Editing a nanobody against a MerR-family regulator

The target, a MerR-family transcriptional regulator from Liquorilactobacillus satsumensis (possibly one domain of it): MYTIQKVAEIVQLSPHTVRFYAKKGLFPRITRDQHNVRLFSNKDLEYVEIVKALRTTGMSLRDIKKYIDLCEQGEATVEQRYQIMKAEVDKSAAKLAESHRQHELLAEKLKYYQQARLKGEKQIMWAPQHRWTVFNED

The starting nanobody: EVQLVESGGGVVQPGGSLRLSCVASRISVSFLTNAWYRQTPGNQRDWLATIHSSGTTVYADSVKGRFTVSRDNAKNTVYLQMNSLRPEDTALYYCRDILSGYWGQGTLVTVSS

Folding the sequences together gives this model.
Amino acid sequence: MYTIQKVAEIVQLSPHTVRFYAKKGLFPRITRDQHNVRLFSNKDLEYVEIVKALRTTGMSLRDIKKYIDLCEQGEATVEQRYQIMKAEVDKSAAKLAESHRQHELLAEKLKYYQQARLKGEKQIMWAPQHRWTVFNED
Amino acid sequence: EVQLVESGGGVVQPGGSLRLSCVASRISVSFLTNAWYRQTPGNQRDWLATIHSSGTTVYADSVKGRFTVSRDNAKNTVYLQMNSLRPEDTALYYCRDILSGYWGQGTLVTVSS
């Protein structure tokens, strides 16, 4: 059994973060000792790693809790868990597409300056009247 | 899809050693948190050891000091070094990728004279 401080060391989170997640009910199987100290089992550490990983995707604590509560109900909730993860995959795909568009913007601006430095460009026009600062220059 | 393949099981005498391997394939991200379990007929799978994303290892009391989990991220492989083996260590040994939830098919370890 592990205290919050030991859990934080094992998974590389702050003790405050682990305690905050516990207060949010993300670890439904944790227990308390005779001094009311939270104790984590090895199975609870698995949930901590899962929560840590899901947080890096931007998944909300509310949705993570819903997912964990469904996991605790067993195989009857597999469809609901699938729908939660499908929604998160769709959000992640949208973020990837936006990130790609942002990359293309920077690549076009770099292309402009690559041409300008090669030609010795003396007249770099300000954005208001040049479309090179608005993504589509014809 | 993620696939886990255990290997290295076999027959060994009491006091002997074995090293199990678990190779992950079709993973686009690092194999980050991995655990070993074992199972005897008619029983639930018993947790043995975990290597966490930090590299920190934790062990069940029954194997602490005898078993060592390690990982080679370049090979997507997790190892279980088993020393001082006892007849009660006879079981089907599984690896698990904690984040994906996938299990391997298992490798059999038999400890008998």

The target's site comprises helical residues Ile10, Val11, Asn42, Leu45, Glu46, Glu49, Ile50, Lys52, Ala53 and Leu54, plus loop residues Tyr2 and Gln12. Initially, the binder's Thr33, His52 and Ser53 hydrogen-bond to the target's Glu49, while binder Tyr37 and Arg96 engage its Glu46. Edits are always to the binder, and numbering runs sequentially along each chain rather than following an antibody scheme. All structures and outcomes here are predictions, and real binding may differ.

How does H52L + V58A + S100L compare with the start? In CDR2, His52 lies against the target's Ile10, Leu45 and Glu49, while Val58 grazes its Tyr2, Ile10 and Asn42. Ser100 in CDR3 has no lasting contact.

Result: The design is far less likely to bind, by the model, and the start remains the running best. No reliable pose emerges, so contacts cannot show which edit is responsible.

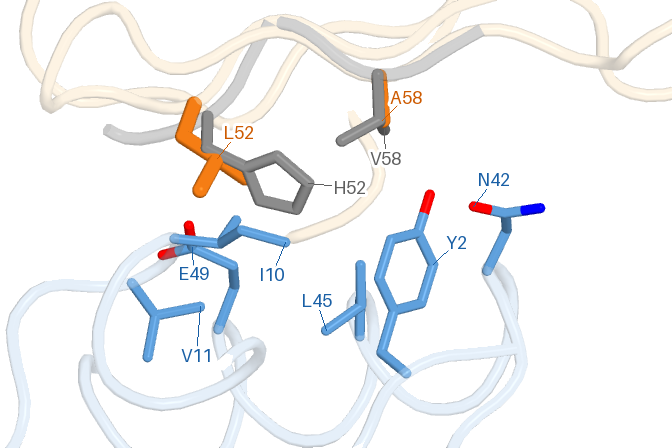
H52L and V58A overlaid on the earlier pose near target Tyr2, Ile10, Leu45 and Glu49, with old side chains gray, new ones orange and target residues blue. Dashes in these pictures mark polar contacts in a single prediction; some don't hold up in repeat predictions, and the text doesn't count them.

What does N34M + H52L + L99D do? Besides His52, this replaces CDR1's Asn34, which has no regular target partner, and CDR3's Leu99, which rests on the target's Glu49, Ile50 and Ala53.

Result: It underperforms badly in silico and is dropped. The model cannot place it confidently. An aspartate near the target's Glu49 could be repelled, but that edit is not isolated.

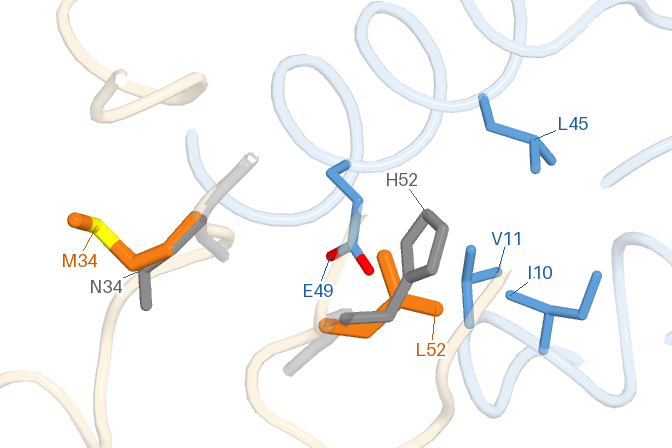
H52L and N34M overlaid on the earlier pose, with target Ile10, Val11, Leu45 and Glu49.

How does H52L + T56I + V58A fare? All three original CDR2 residues touch the target's Ile10, Val58 only lightly.

Result: The combination is expected to hurt greatly and is discarded. Its pose is uncertain, and any benefit from a more hydrophobic residue at 56 is hidden by the accompanying edits.

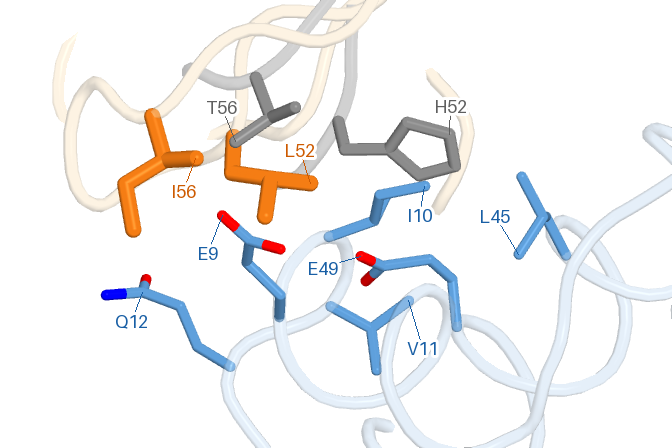
H52L and T56I beside target Ile10, Val11, Leu45 and Glu49.

What about N34S + H52L + T56S? Asn34 makes no steady contact, while His52 and Thr56 both lean on the target's Ile10.

Result: Predicted binding falls sharply, with no dependable pose, and the start stays. Leu52 is common to every design so far, which makes it a suspect without proving the case.

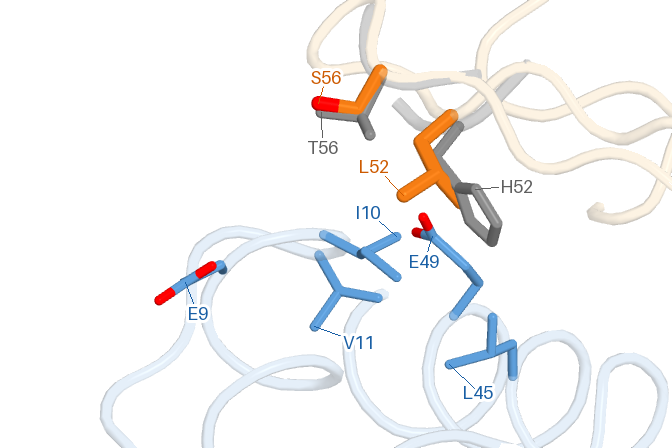
H52L and T56S overlaid on the earlier pose, near target Glu9, Ile10, Leu45 and Glu49.

What happens with H52F alone? His52 combines packing on the target's Ile10, Leu45 and Glu49 with a hydrogen bond to that glutamate.

Result: The design performs about the same in silico and is not kept. Phe52 loses the hydrogen bond, retains the packing and adds the target's Val11. Extra hydrophobic contact may offset the lost bond, suggesting that a flat ring matters more here than polarity.

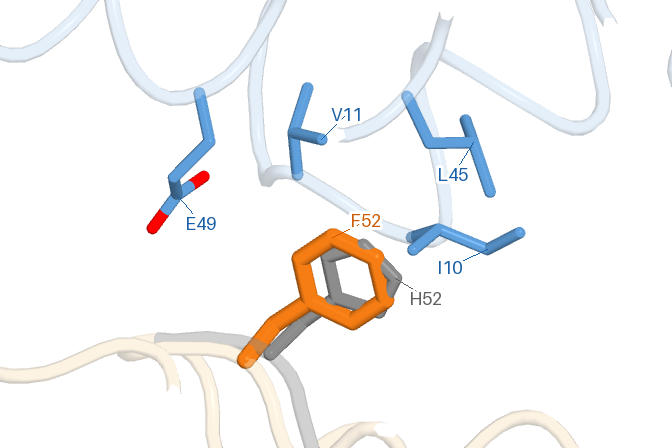
H52F with target Ile10, Val11, Leu45 and Glu49.

Does S28T matter? Ser28 sits in CDR1 without a consistent target contact.

Result: Little change is expected, so the start remains. Thr28 also finds no partner, and its extra methyl group apparently has nothing to press against.

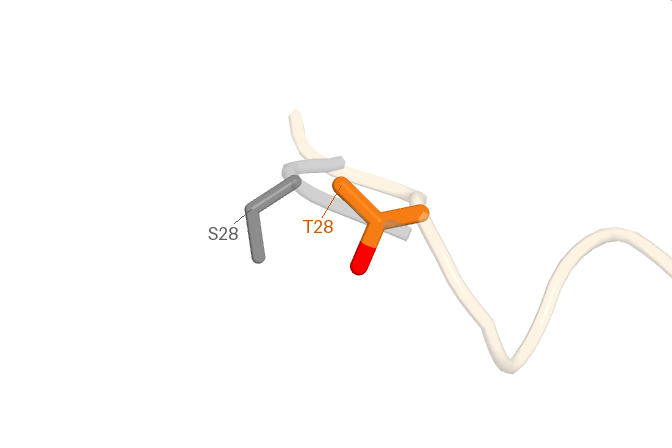
S28T, with the old binder overlaid on the new pose and no target residue near enough to draw.

What does V58A do by itself? Val58 only brushes the target's Tyr2, Ile10 and Asn42.

Result: It is expected to hurt severely and is rejected. No convincing pose remains. Such light contacts hardly explain the loss, though valine's bulk may shield the target's Ile10 or support CDR2. The earlier designs containing V58A therefore cannot be blamed on Leu52 alone.

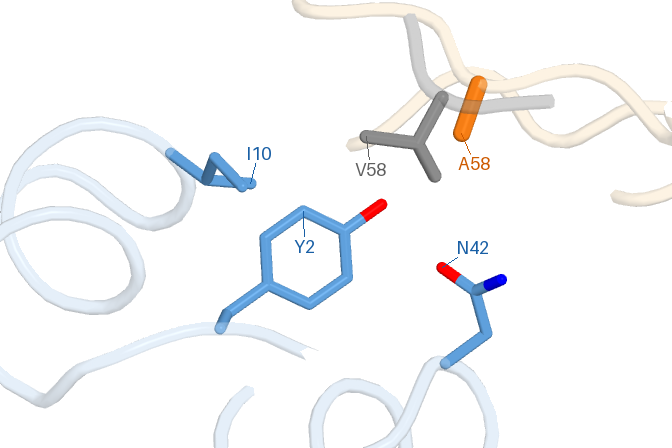
V58A beside target Tyr2, Ile10 and Asn42.

How does T33R + H52F + L99W compare? Thr33 in CDR1 and His52 both touch and hydrogen-bond to the target's Glu49. Leu99 lies on its Glu49, Ile50 and Ala53.

Result: This design outperforms the start in silico and becomes the running best. Arg33 forms a salt bridge with the target's Glu49, Phe52 adds its Val11, and Trp99 covers its Ala53 and Leu54. The binder's Val58 now packs against target Ile10, and binder Thr56 hydrogen-bonds to that residue's backbone. Charge pairing and broader hydrophobic cover plausibly contribute, but no single edit can take the credit.

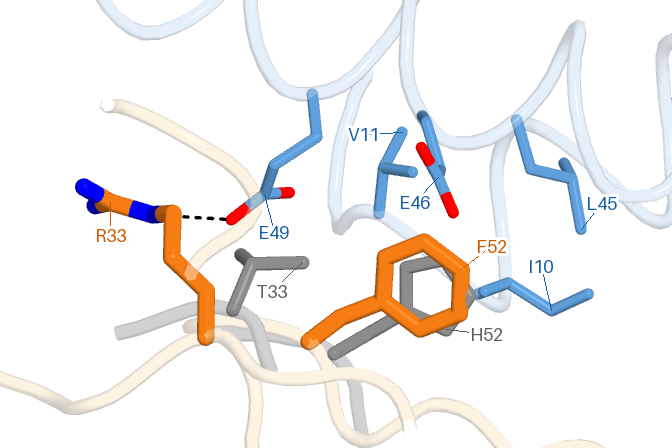
H52F and T33R with target Ile10, Val11, Leu45, Glu46 and Glu49.

What follows from R33K + F52W + I98H? Arg33 pairs with the target's Glu49, Phe52 covers its Ile10, Val11, Leu45 and Glu49, and CDR3's Ile98 rests on its Glu46.

Result: By the model, this design is less likely to bind than the running best, which stays. The pose shifts. Lys33 makes its salt bridge to the target's Glu46 instead, Trp52 trades target Val11 for Glu46, and His98 still touches that glutamate. Binder Leu32 and Ser54 gain contacts, but binder Trp47 leaves the target's Asn42, and binder Val58 leaves its Tyr2 and Ile10. The bulkier ring or the switched salt bridge may pull that edge away.

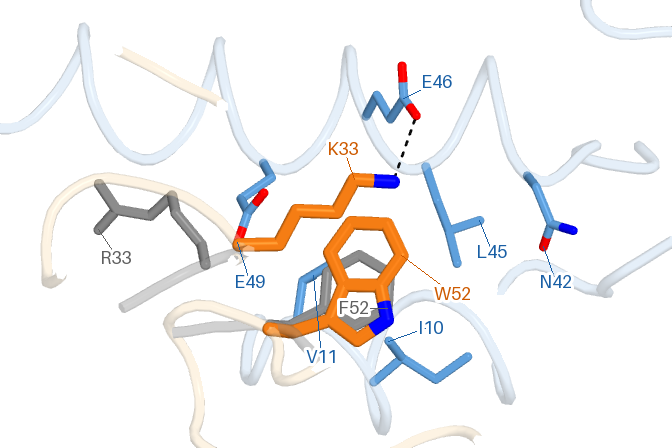
F52W and R33K among target Ile10, Val11, Asn42, Leu45, Glu46 and Glu49.

And R33I + F52L + V58G? These replace the salt-bridge partner of the target's Glu49, the ring on its Ile10, Val11 and Leu45, and the valine on its Tyr2 and Ile10.

Result: The design underperforms by a wide margin in silico and is set aside. It has no trustworthy pose. Losing a charge, a ring and bulk together probably removes too much support.

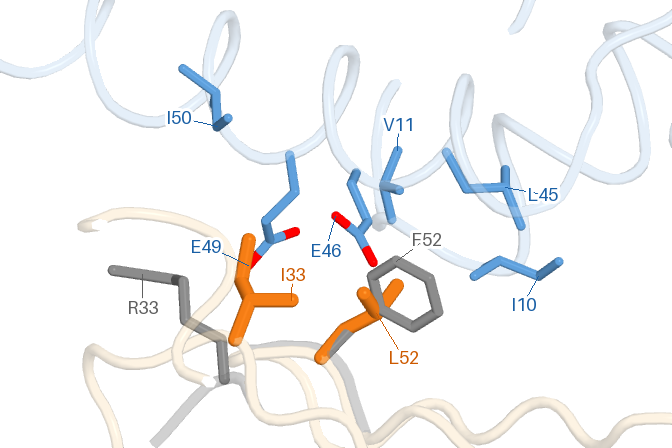
F52L and R33I overlaid on the earlier pose, near target Ile10, Leu45, Glu46 and Glu49.

What does V58I do? In the running best, Val58 sits against the target's Tyr2 and Ile10.

Result: The edit is expected to help and is carried forward. Ile58 keeps both contacts and reaches the target's Asn42. One extra carbon seems to fill the space better, consistent with the poor showing of the designs carrying alanine or glycine here.

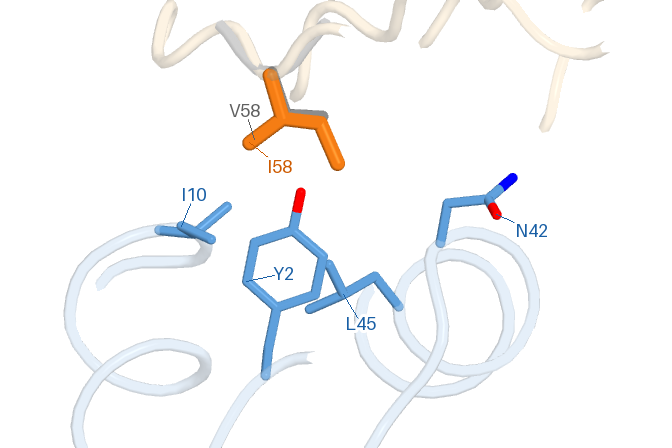
V58I with target Tyr2, Ile10, Asn42 and Leu45.

How does T56G fare? Thr56 packs against the target's Ile10 and hydrogen-bonds to its backbone.

Result: The model rates this design more likely to bind, making it the running best. Gly56 gives up the bond and only skims the target's Ile10, but binder Ser54 now meets target Val11, and binder Ile58 reaches target Leu45. With no side chain and more backbone freedom, glycine may let CDR2 settle closer.

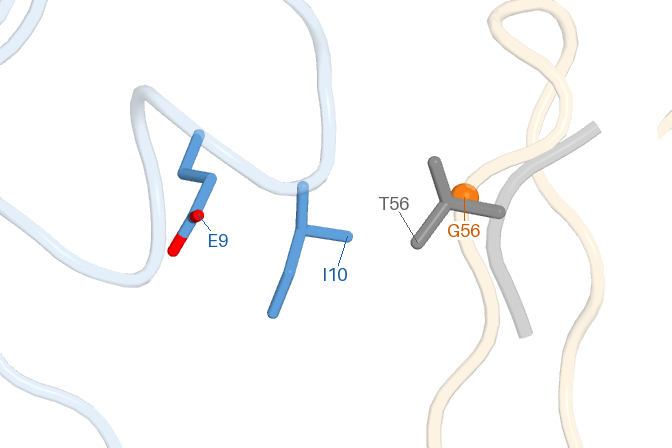
T56G beside target Glu9 and Ile10.

What does S28T do in this background? Ser28 still has no lasting contact with the target.

Result: Predicted binding is essentially unchanged, and the edit is left out. Thr28 again appears to lie outside the interface.

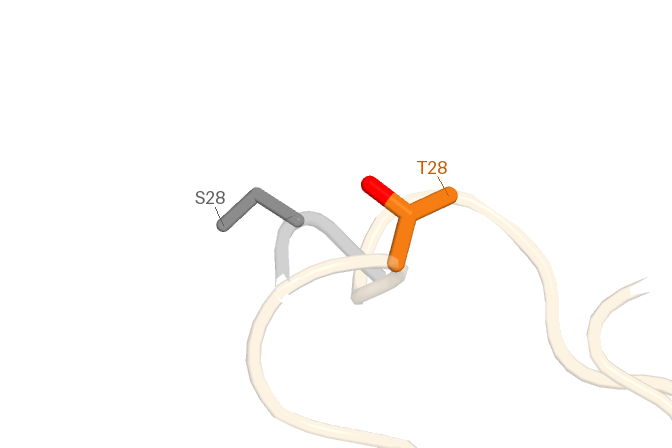
S28T, with no target residue close enough to draw.

What about T57I? Thr57, between the binder's Gly56 and Ile58, makes only glancing contact with the target's Ile10.

Result: The design is level with the running best in silico and is not adopted. Ile57 makes no steady contact, so the added hydrophobic surface seems to go unused.

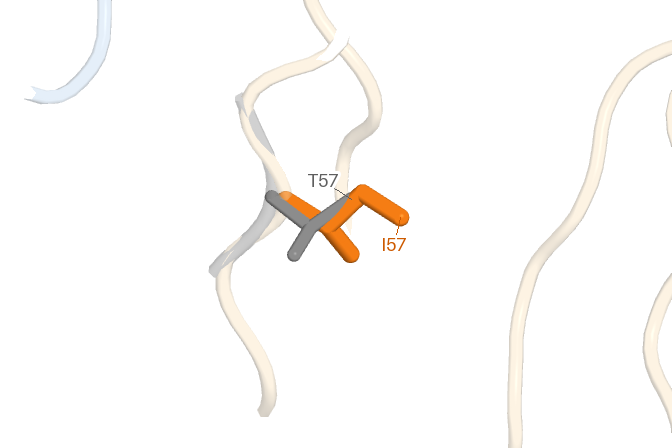
T57I, with no target residue within drawing range.

What does F52L do alone? Phe52 lies across the target's Ile10, Val11, Leu45 and Glu49.

Result: It is expected to hurt greatly, and Phe52 stays. Leu52 holds only the target's Glu49, and the salt bridge from binder Arg96 to target Glu46 disappears. Branched leucine apparently cannot cover the patch as a flat ring does, which fits every earlier design containing it.

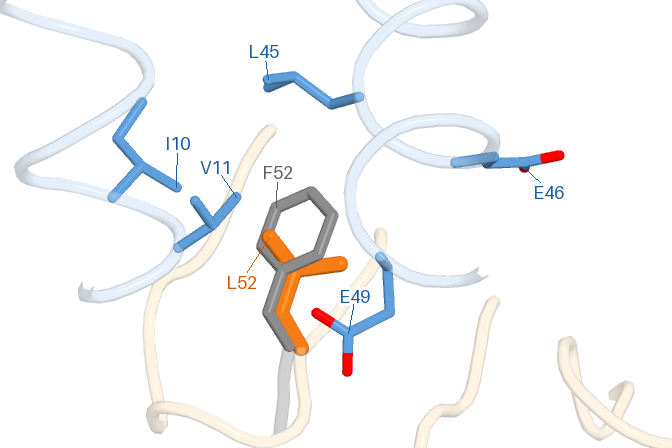
F52L with target Ile10, Val11, Leu45, Glu46 and Glu49.

The best design overall carries T33R + H52F + T56G + V58I + L99W. It has a confidently modelled interface and far outperforms the start in silico.

Its sequence: EVQLVESGGGVVQPGGSLRLSCVASRISVSFLRNAWYRQTPGNQRDWLATIFSSGGTIYADSVKGRFTVSRDNAKNTVYLQMNSLRPEDTALYYCRDIWSGYWGQGTLVTVSS

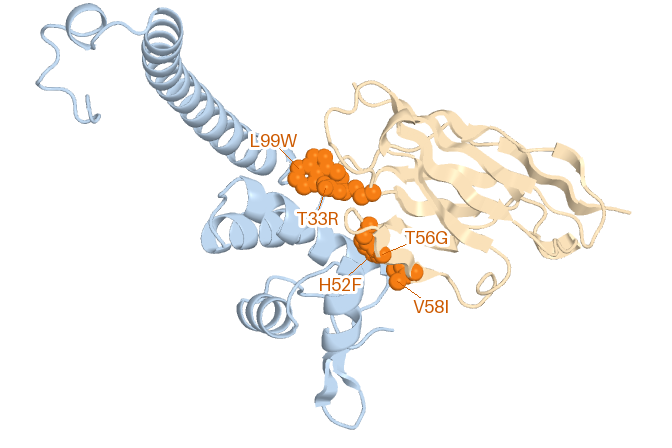
The whole final complex, with the target pale blue, the binder pale orange and side chains that differ from the start as orange spheres.

For this target, the predictions favor hydrophobic cover beside paired charges. Over the target's Ile10, Val11 and Leu45, they favor a single aromatic ring at binder position 52, flanked by isoleucine at 58 and glycine at 56. The target's Glu49 is met by binder Arg33 and Ser53, and its Glu46 by binder Arg96 and Ile98. Binder Trp99 covers target Ile50, Ala53 and Leu54, although it and Arg33 were only introduced together. Binder Ser54 bonds to the backbone of target Ile10, and framework Trp47 rests on target Asn42.

The predictions argue most clearly against leucine at binder position 52 and against shrinking 58. Tryptophan at 52, lysine or isoleucine at 33, histidine at 98 and aspartate at 99 are doubtful, having appeared only in combinations that underperform. The edits tried at 28 and 57 offer no predicted gain.